The target is a bacterial GDSL-like lipase/acylhydrolase.

Target sequence: MLVREACVFGDSIARGVILDDQGSYKPLKDCFASLAAEELGVALINKARFGCTIAKGREIIERTLDRFLGKSKEPVFDYVFLEFGGNDCDFRWDEISVRPHAQHLPATPPELFVKHYSEVIEELRARGLKPILLTLPPLVAERYFAWFTRTGLDQEAILMWLGDVEFIYRWHESYSCLVWEIGEKYDAPVIDIRKSFLEQRNYQRFLCKDGIHPNVEGHSLIKAEIVAFARQHLVES

Starting nanobody, numbered sequentially along the chain: QVQLQESGGGLVQPGGSLRLSCAASGSISGFWTLGWYRQPPGKQREWVATILRAGVLRYADSVKGRFAISRDNAKNTVYLQMNDLKPEDTAVYYCNAADRFYASWGQGTQVTVSS

The predicted pose of the binder on its target:
């Protein structure tokens, strides 16, 4: 089966947002999704949004599907790439700074993340679309901690709540595990973009100063993994 | 991105008061922190006061009991009420608004405490 057109939903990573040398977030024209689409000869519709959680992404997906189904009988794309979890697993660090002894929940707790993601997959399949899930690029915990505390948050309070800074990394990794579990449950393909970074001895060099956004070279790693996956699994000869 | 503009600086005698204002070009209600910093002559910028989104106020020891930070979300403005001013409070005062991704700084306003 030849891939004609594809749509991507996700957050700032799929949108191609990078942190520049002046500390500003800017879209990268040659982000991984654009580069992969160009190399594969596929028309791309990119609906990713900076700061997007799975719940917000679900709203965007529903509006996008309503527009195409309400105005046209035929979908303009077959495959839908889903890139969520990075914002879902994150915490309200400003609240933790103030009340480090309290319980704090991530933006989307694991059970709700699985629920929303599962419902997105079901809705896409009910409309004849083929969801493909992406794992998360790994983060650099100390770099991200330094980044979000640069605002004047209480580092010692946050560390007390965390136990150690590497909890940020382990917690983030647990959401990649959830993506794998969801893919397995639904028999949906998963592209392991996390693995492309973890195979590098110094994967930290592929991330921006904030420790969470892939830089230009990081986008090249992701693109290579997507192209390899698509040629092995999505293209018929 | 939010732009910040400080005002209200000036020359004041020891023991006097000033109120600094920081006008924002957009909403300030969503930032993790709103704060004031100062740079004394020939010294590095130092923290003065912060208001966190949850409403918690924090102050540097050197200004506790004399300075009060506040905000007016409807006017997108942050204030610093400075009372019982001392010569060592002389500095350029900077407003700051920040969250996980963004940090904005004003241009600064000069406060001079002198006889």
């Amino acid at each position: 089966m030849l891939v004609r057109e594809a749509c991507v939903f996700g957050d700032s990573i799929a949108r191609g947002v990078i942190l520049d040398d002046q500390g500003s977030y800017k879209p990268l024209k040659d982000c991984f999704a654009s580069l992969a689409a160009e190399e594969l000869g596929v028309a791309l519709i990119n609906k990713a949004r900076f700061g997007c959680t799975i719940a917000k992404g679900r709203e965007i997906i529903e509006r996008t599907l309503d527009r195409f189904l309400g105005k046209s009988k035929e979908p303009v794309f077959d495959y839908v790439f889903l890139e969520f979890g990075g914002n879902d697993c994150d915490f309200r660090w400003d609240e933790i700074s103030v009340r480090p002894h309290a319980q704090h929940l991530p933006a989307t707790p694991p059970e709700l993340f699985v629920k929303h993601y599962s419902e997105v997959i079901e809705e896409l399949r009910a409309r004849g679309l083929k969801p493909i899930l992406l794992t998360l690029p790994p983060l650099v915990a100390e770099r991200y901690f330094a980044w979000f505390t640069r605002t004047g948050l209480d580092q010692e309070a946050i560390l007390m709540w965390l136990g150690d800074v590497e909890f940020i990394y382990r917690w983030h990794e647990s959401y990649s595990c959830l993506v794998w579990e969801i893919g397995e449950k639904y028999d949906a393909p998963v592209i392991d973009i996390r693995k492309s970074f973890l195979e590098q001895r110094n994967y930290q060099r592929f991330l921006c100063k904030d420790g969470i956004h892939p830089n230009v070279e990081g986008h090249s790693l992701i693109k290579a993994e997507i192209v390899a996956f698509a040629r092995q699994h999505l293209v018929e000869s | 991105q939010v732009q910040l503009q400080e005002s209200g600086g000036g020359l004041v005698q020891p023991g006097g008061s000033l109120r600094l204002s920081c006008a924002a070009s957009g909403s300030i209600s969503g930032f993790w922190t709103l704060g004031w910093y100062r740079q004394p002559p020939g010294k590095q910028r130092e923290w003065v006061a912060t208001i966190l989104r949850a409403g918690v106020l924090r102050y540097a020891d050197s200004v506790k009991g004399r300075f009060a930070i506040s905000r007016d979300n409807a006017k997108n403005t942050v204030y610093l009420q400075m009372n019982d001013l001392k010569p060592e409070d002389t500095a350029v005062y900077y407003c700051n608004a920040a969250d996980r991704f963004y940090a904005s700084w004003g241009q600064g306003t000069q406060v001079t405490v002198s006889s």

All structures and effects on binding described here are computed by a model, not measured in a laboratory.

## Candidate 1: T33N

T33N is predicted to diminish binding sharply. In the starting design, the first reference, CDR1 residue T33 hydrogen-bonds to the backbone of the target's T151, whereas the mutant cannot be placed reliably on the target. Asparagine can also form hydrogen bonds, so the site probably depends on the reach and shape of threonine as well as its polarity.

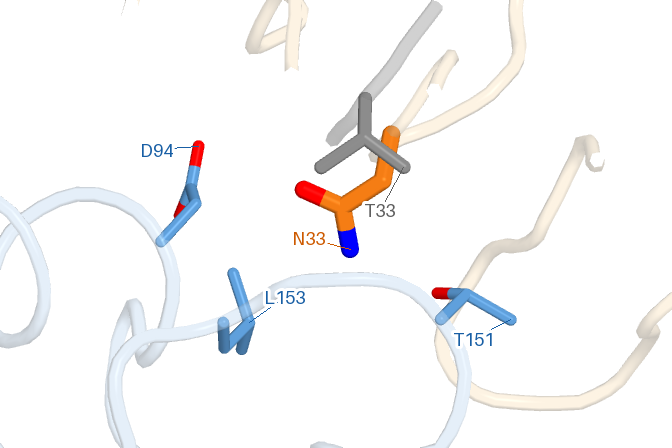
T33N near target residues D94, T151 and L153, with the old side chain gray, the new one orange and the target's residues blue. Throughout, dashed lines are the polar contacts of just the one model drawn; the text follows the consensus of the predictions, so the two can differ.

## Candidate 2: R58S and A103V

With R58S in CDR2 and A103V in CDR3, the nanobody is less likely to bind, by the model. R58 hydrogen-bonds to the backbone of target G152, while A103 only grazes target R150. The new binding arrangement is uncertain. Serine's shorter reach is a plausible cause, but the two effects cannot be separated.

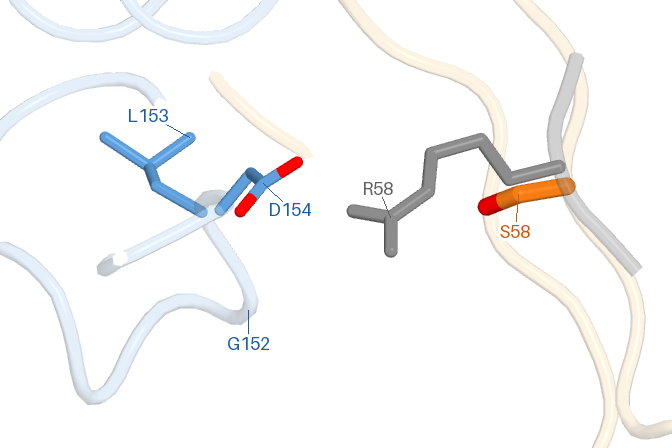
R58S beside target residues G152, L153 and D154.

## Candidate 3: L34V and A103S

Together, L34V and A103S are predicted to boost binding. Position 34 in CDR1 makes no consistent target contact with either side chain, and S103 brushes target R150 just as alanine does. These contacts do not explain the gain. Both mutations enter the reference.

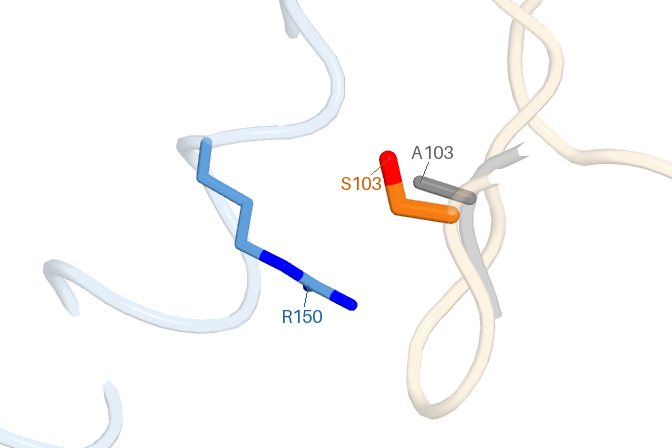
A103S next to target R150.

## Candidate 4: T33L and R58Y

Combining T33L with R58Y makes the nanobody far less likely to bind, by the model. In the current reference, T33 both hydrogen-bonds to and rests against target T151, and R58 supplements its bond to target G152 with a salt bridge to D154. Leucine lacks the hydroxyl and tyrosine lacks the charge. Either loss could explain why no dependable complex emerges.

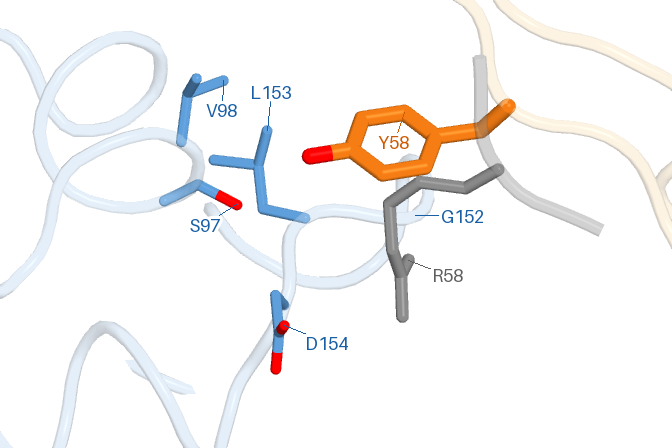
R58Y with target residues S97, V98, G152, L153 and D154.

## Candidate 5: T33V, R58T and R100P

The trio T33V, R58T and R100P is predicted to diminish binding greatly. Valine keeps threonine's shape without its hydroxyl, and T58 cannot form a salt bridge. In CDR3, R100 pairs with the target's D90, hydrogen-bonds to N87, lies against Y144 and makes backbone hydrogen bonds with W147 and R150. Proline removes both its charge and its backbone NH. With three polar anchors altered and the complex unresolved, no single mutation can be blamed.

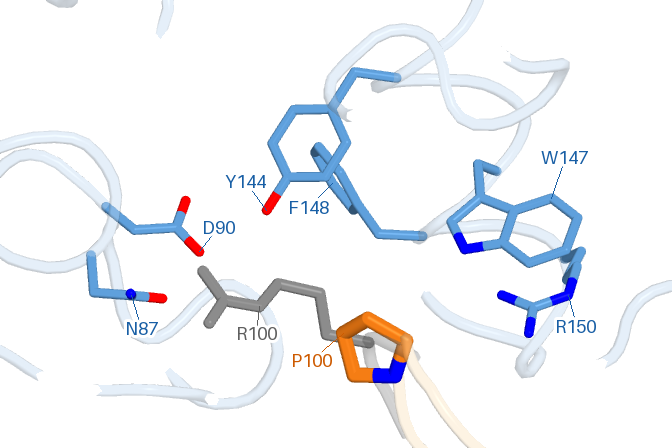
R100P among target residues N87, D90, Y144, W147, F148 and R150.

## Candidate 6: G30S

G30S leaves predicted binding essentially unchanged. Neither glycine nor serine at this CDR1 position holds a contact with the target, which probably explains the tolerance. The reference keeps G30.

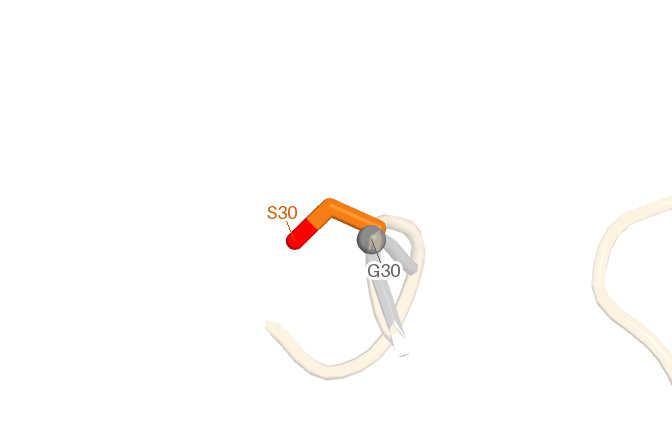
G30S, with no target residue close enough to be drawn.

## Candidate 7: L52G, R58D and R100F

A candidate carrying L52G, R58D and R100F is much less likely to bind, by the model. Glycine removes the CDR2 side chain that leans on target V98, aspartate puts a negative charge where R58 meets target D154, and phenylalanine cannot replace the salt bridge from R100 to target D90. The model finds no convincing placement, and the individual contributions remain unclear.

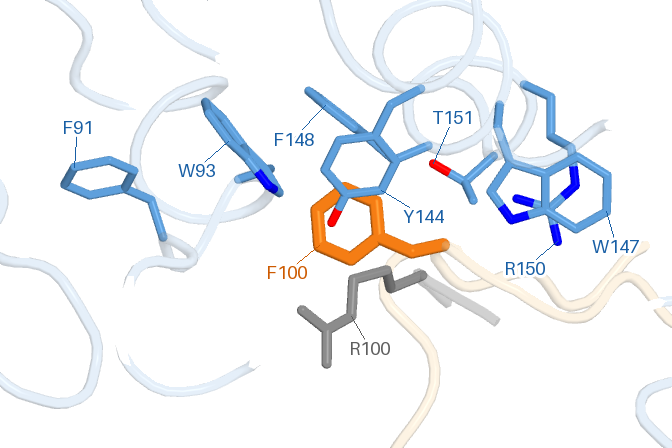
R100F, with the variant laid onto the earlier design's pose, near target residues including W93, Y144, W147, F148 and R150.

## Candidate 8: W32V and D99Q

W32V with D99Q is predicted to diminish binding severely. W32 in CDR1 spreads across the target's W93, D94, F148 and L153, while D99 in CDR3 only skims R150 and T151. The mutant's position on the target is uncertain. Valine probably covers too little of this largely hydrophobic patch, though D99 could also help shape its loop.

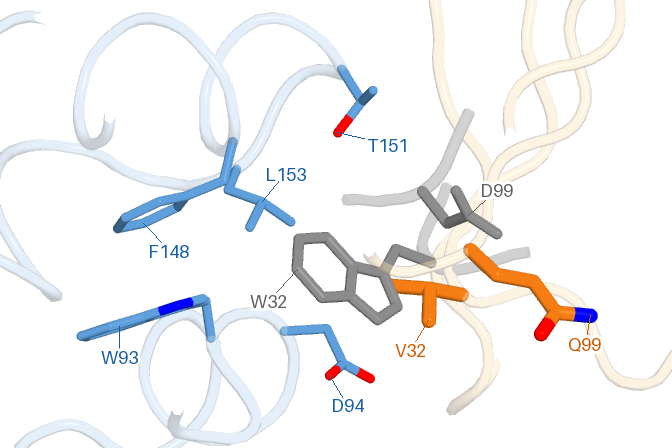
W32V and D99Q with target residues W93, D94, F148, T151 and L153.

## Candidate 9: A54S

By the model, A54S makes the nanobody about as likely to bind as the reference. Alanine at this CDR2 position has no persistent target contact, and serine gains only a glancing one with target V98, whose side chain offers no partner for a hydroxyl. The mutation is not kept.

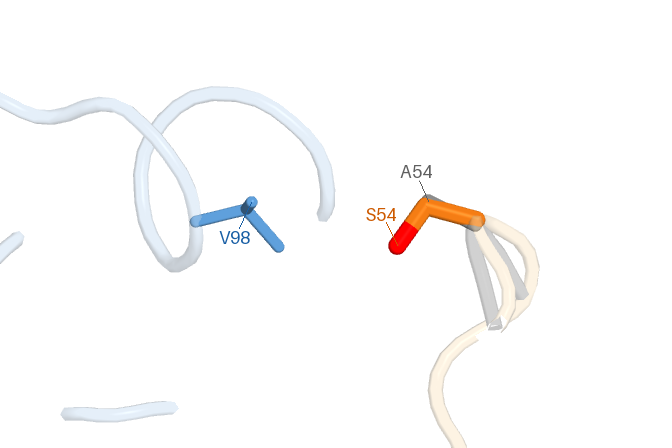
A54S beside target V98.

## Candidate 10: R58E

On its own, R58E is predicted to diminish binding. Arginine's hydrogen bond to target G152 and salt bridge to D154 both disappear, and glutamate makes no lasting contact in their place. A long, positive hydrogen-bond donor appears to suit this acidic site. That reading also fits the candidates with serine, tyrosine, threonine or aspartate here, although each carries other mutations.

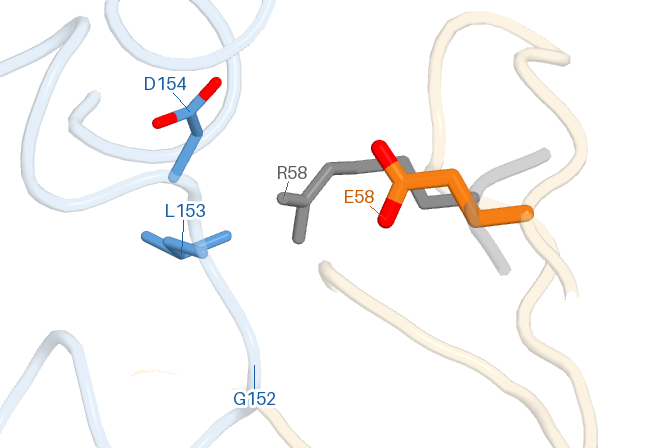
R58E near target residues G152, L153 and D154.

## Candidate 11: F101W and Y102L

The CDR3 pair F101W and Y102L has little net effect on predicted binding. F101 nestles against the target's Y25, F50, I212 and H213, with a backbone hydrogen bond to R150. Tryptophan preserves all this and also reaches target Y144 and W147, while L102 gives up tyrosine's light contacts with Y25 and F50. The pocket seems to accept a larger ring, but the added contact brings no overall gain in this pairing. Neither mutation is retained.

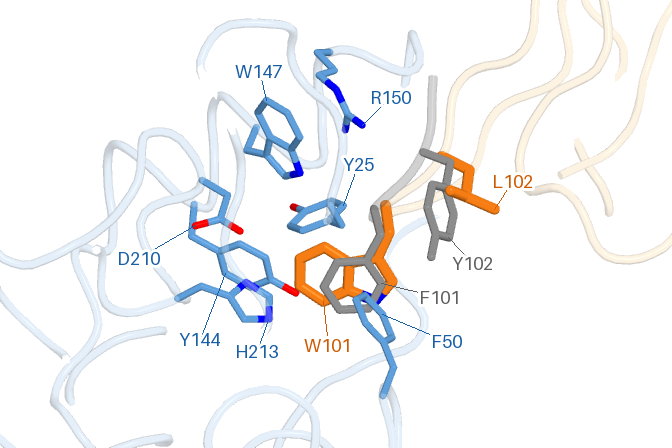
F101W and Y102L with target residues including Y25, F50, Y144, W147, R150 and H213.

## Candidate 12: W32F and R100M

Introducing W32F and R100M leaves the nanobody far less likely to bind, by the model. Phenylalanine offers a smaller ring to the patch around target W93, and methionine is long and flexible like arginine but cannot form the salt bridge to target D90. No reliable complex results. Retaining only the general shape seems insufficient at one or both positions.

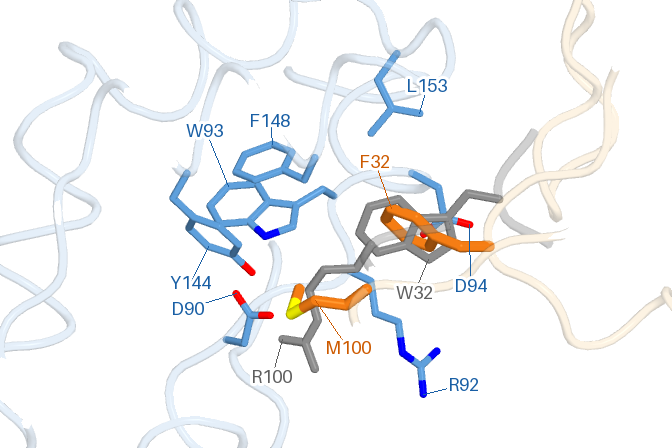
R100M and W32F with target residues including D90, W93, D94, Y144, F148 and L153.

## Candidate 13: S103Q

S103Q is predicted neither to boost nor to diminish binding appreciably. Glutamine, like serine, makes only marginal contact with target R150. A hydrogen bond appears elsewhere, between nanobody W32 and target D94, without shifting the outcome. S103 stays.

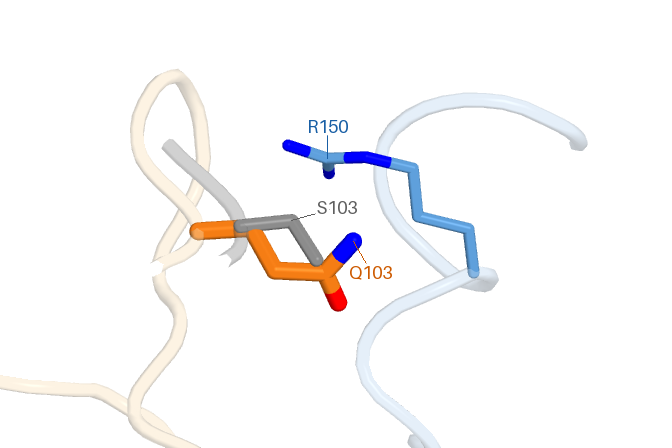
S103Q next to target R150.

## Candidate 14: L52G

L52G alone is predicted to boost binding. Leucine's contact with target V98 is lost and glycine adds none, so the contacts do not account for the improvement. Relief of crowding or greater freedom in CDR2 is possible. The result also suggests that the arginine replacements drive the loss in candidate 7. G52 joins the reference.

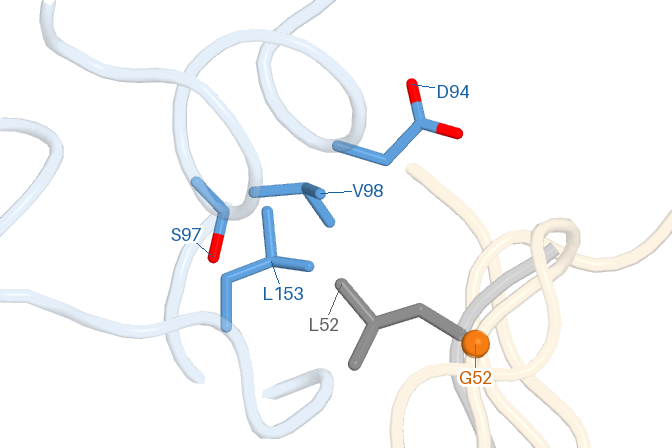
L52G near target residues D94, S97, V98 and L153.

## Candidate 15: F31L, V56L and L57I

With F31L, V56L and L57I, the nanobody is far more likely to bind, by the model. Position 31 in CDR1 and position 57 in CDR2 have no stable target contact before or after. At position 56, leucine keeps valine's contact with target V98 and extends to L153. Elsewhere, nanobody T50 settles against target G152 and A54 against target E95, while nanobody R53 comes near the like-charged target R92. Better hydrophobic coverage by L56 may contribute, but no candidate isolates it. All three mutations are kept.

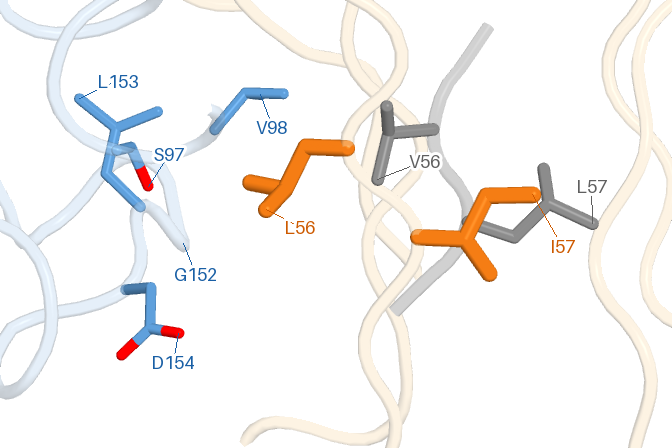
V56L and L57I with target residues S97, V98, G152, L153 and D154.

## What the target wants

Candidate 15 is the best design overall, carrying F31L, L34V, L52G, V56L, L57I and A103S. Its interface is modelled with confidence, and it is predicted to bind far better than the starting nanobody.

Final sequence: QVQLQESGGGLVQPGGSLRLSCAASGSISGLWTVGWYRQPPGKQREWVATIGRAGLIRYADSVKGRFAISRDNAKNTVYLQMNDLKPEDTAVYYCNAADRFYSSWGQGTQVTVSS

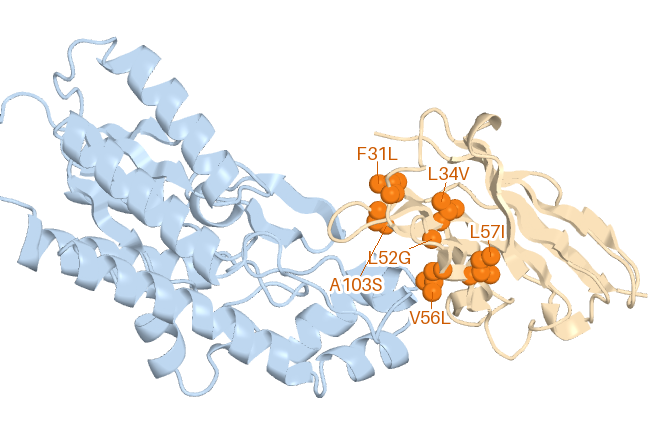
The final complex, with the target pale blue, the nanobody pale orange and the side chains that differ from the start as orange spheres.

The predictions favor keeping threonine at nanobody position 33 for the target's T151 backbone, and arginine at 58 for G152 and D154. Single mutations support both choices. They also favor R100 for the target's D90 and N87, and W32 for the patch formed by W93, F148 and L153, although these are only tested in combinations. Position 101 suits an aromatic ring against target Y25, F50, I212 and H213. The final model also has a salt bridge from nanobody R53 to target D94 and a hydrogen bond from framework Y37 to the target's R150 backbone, neither tested by mutation.

Around these anchors, the predictions favor glycine over leucine at 52, and the best design places leucine at 56 against target V98 and L153. Positions 30, 54 and 103 tolerate the polar substitutions tried. The changes to avoid are replacing T33, shrinking W32, and removing or reversing the positive charge at 58 or 100.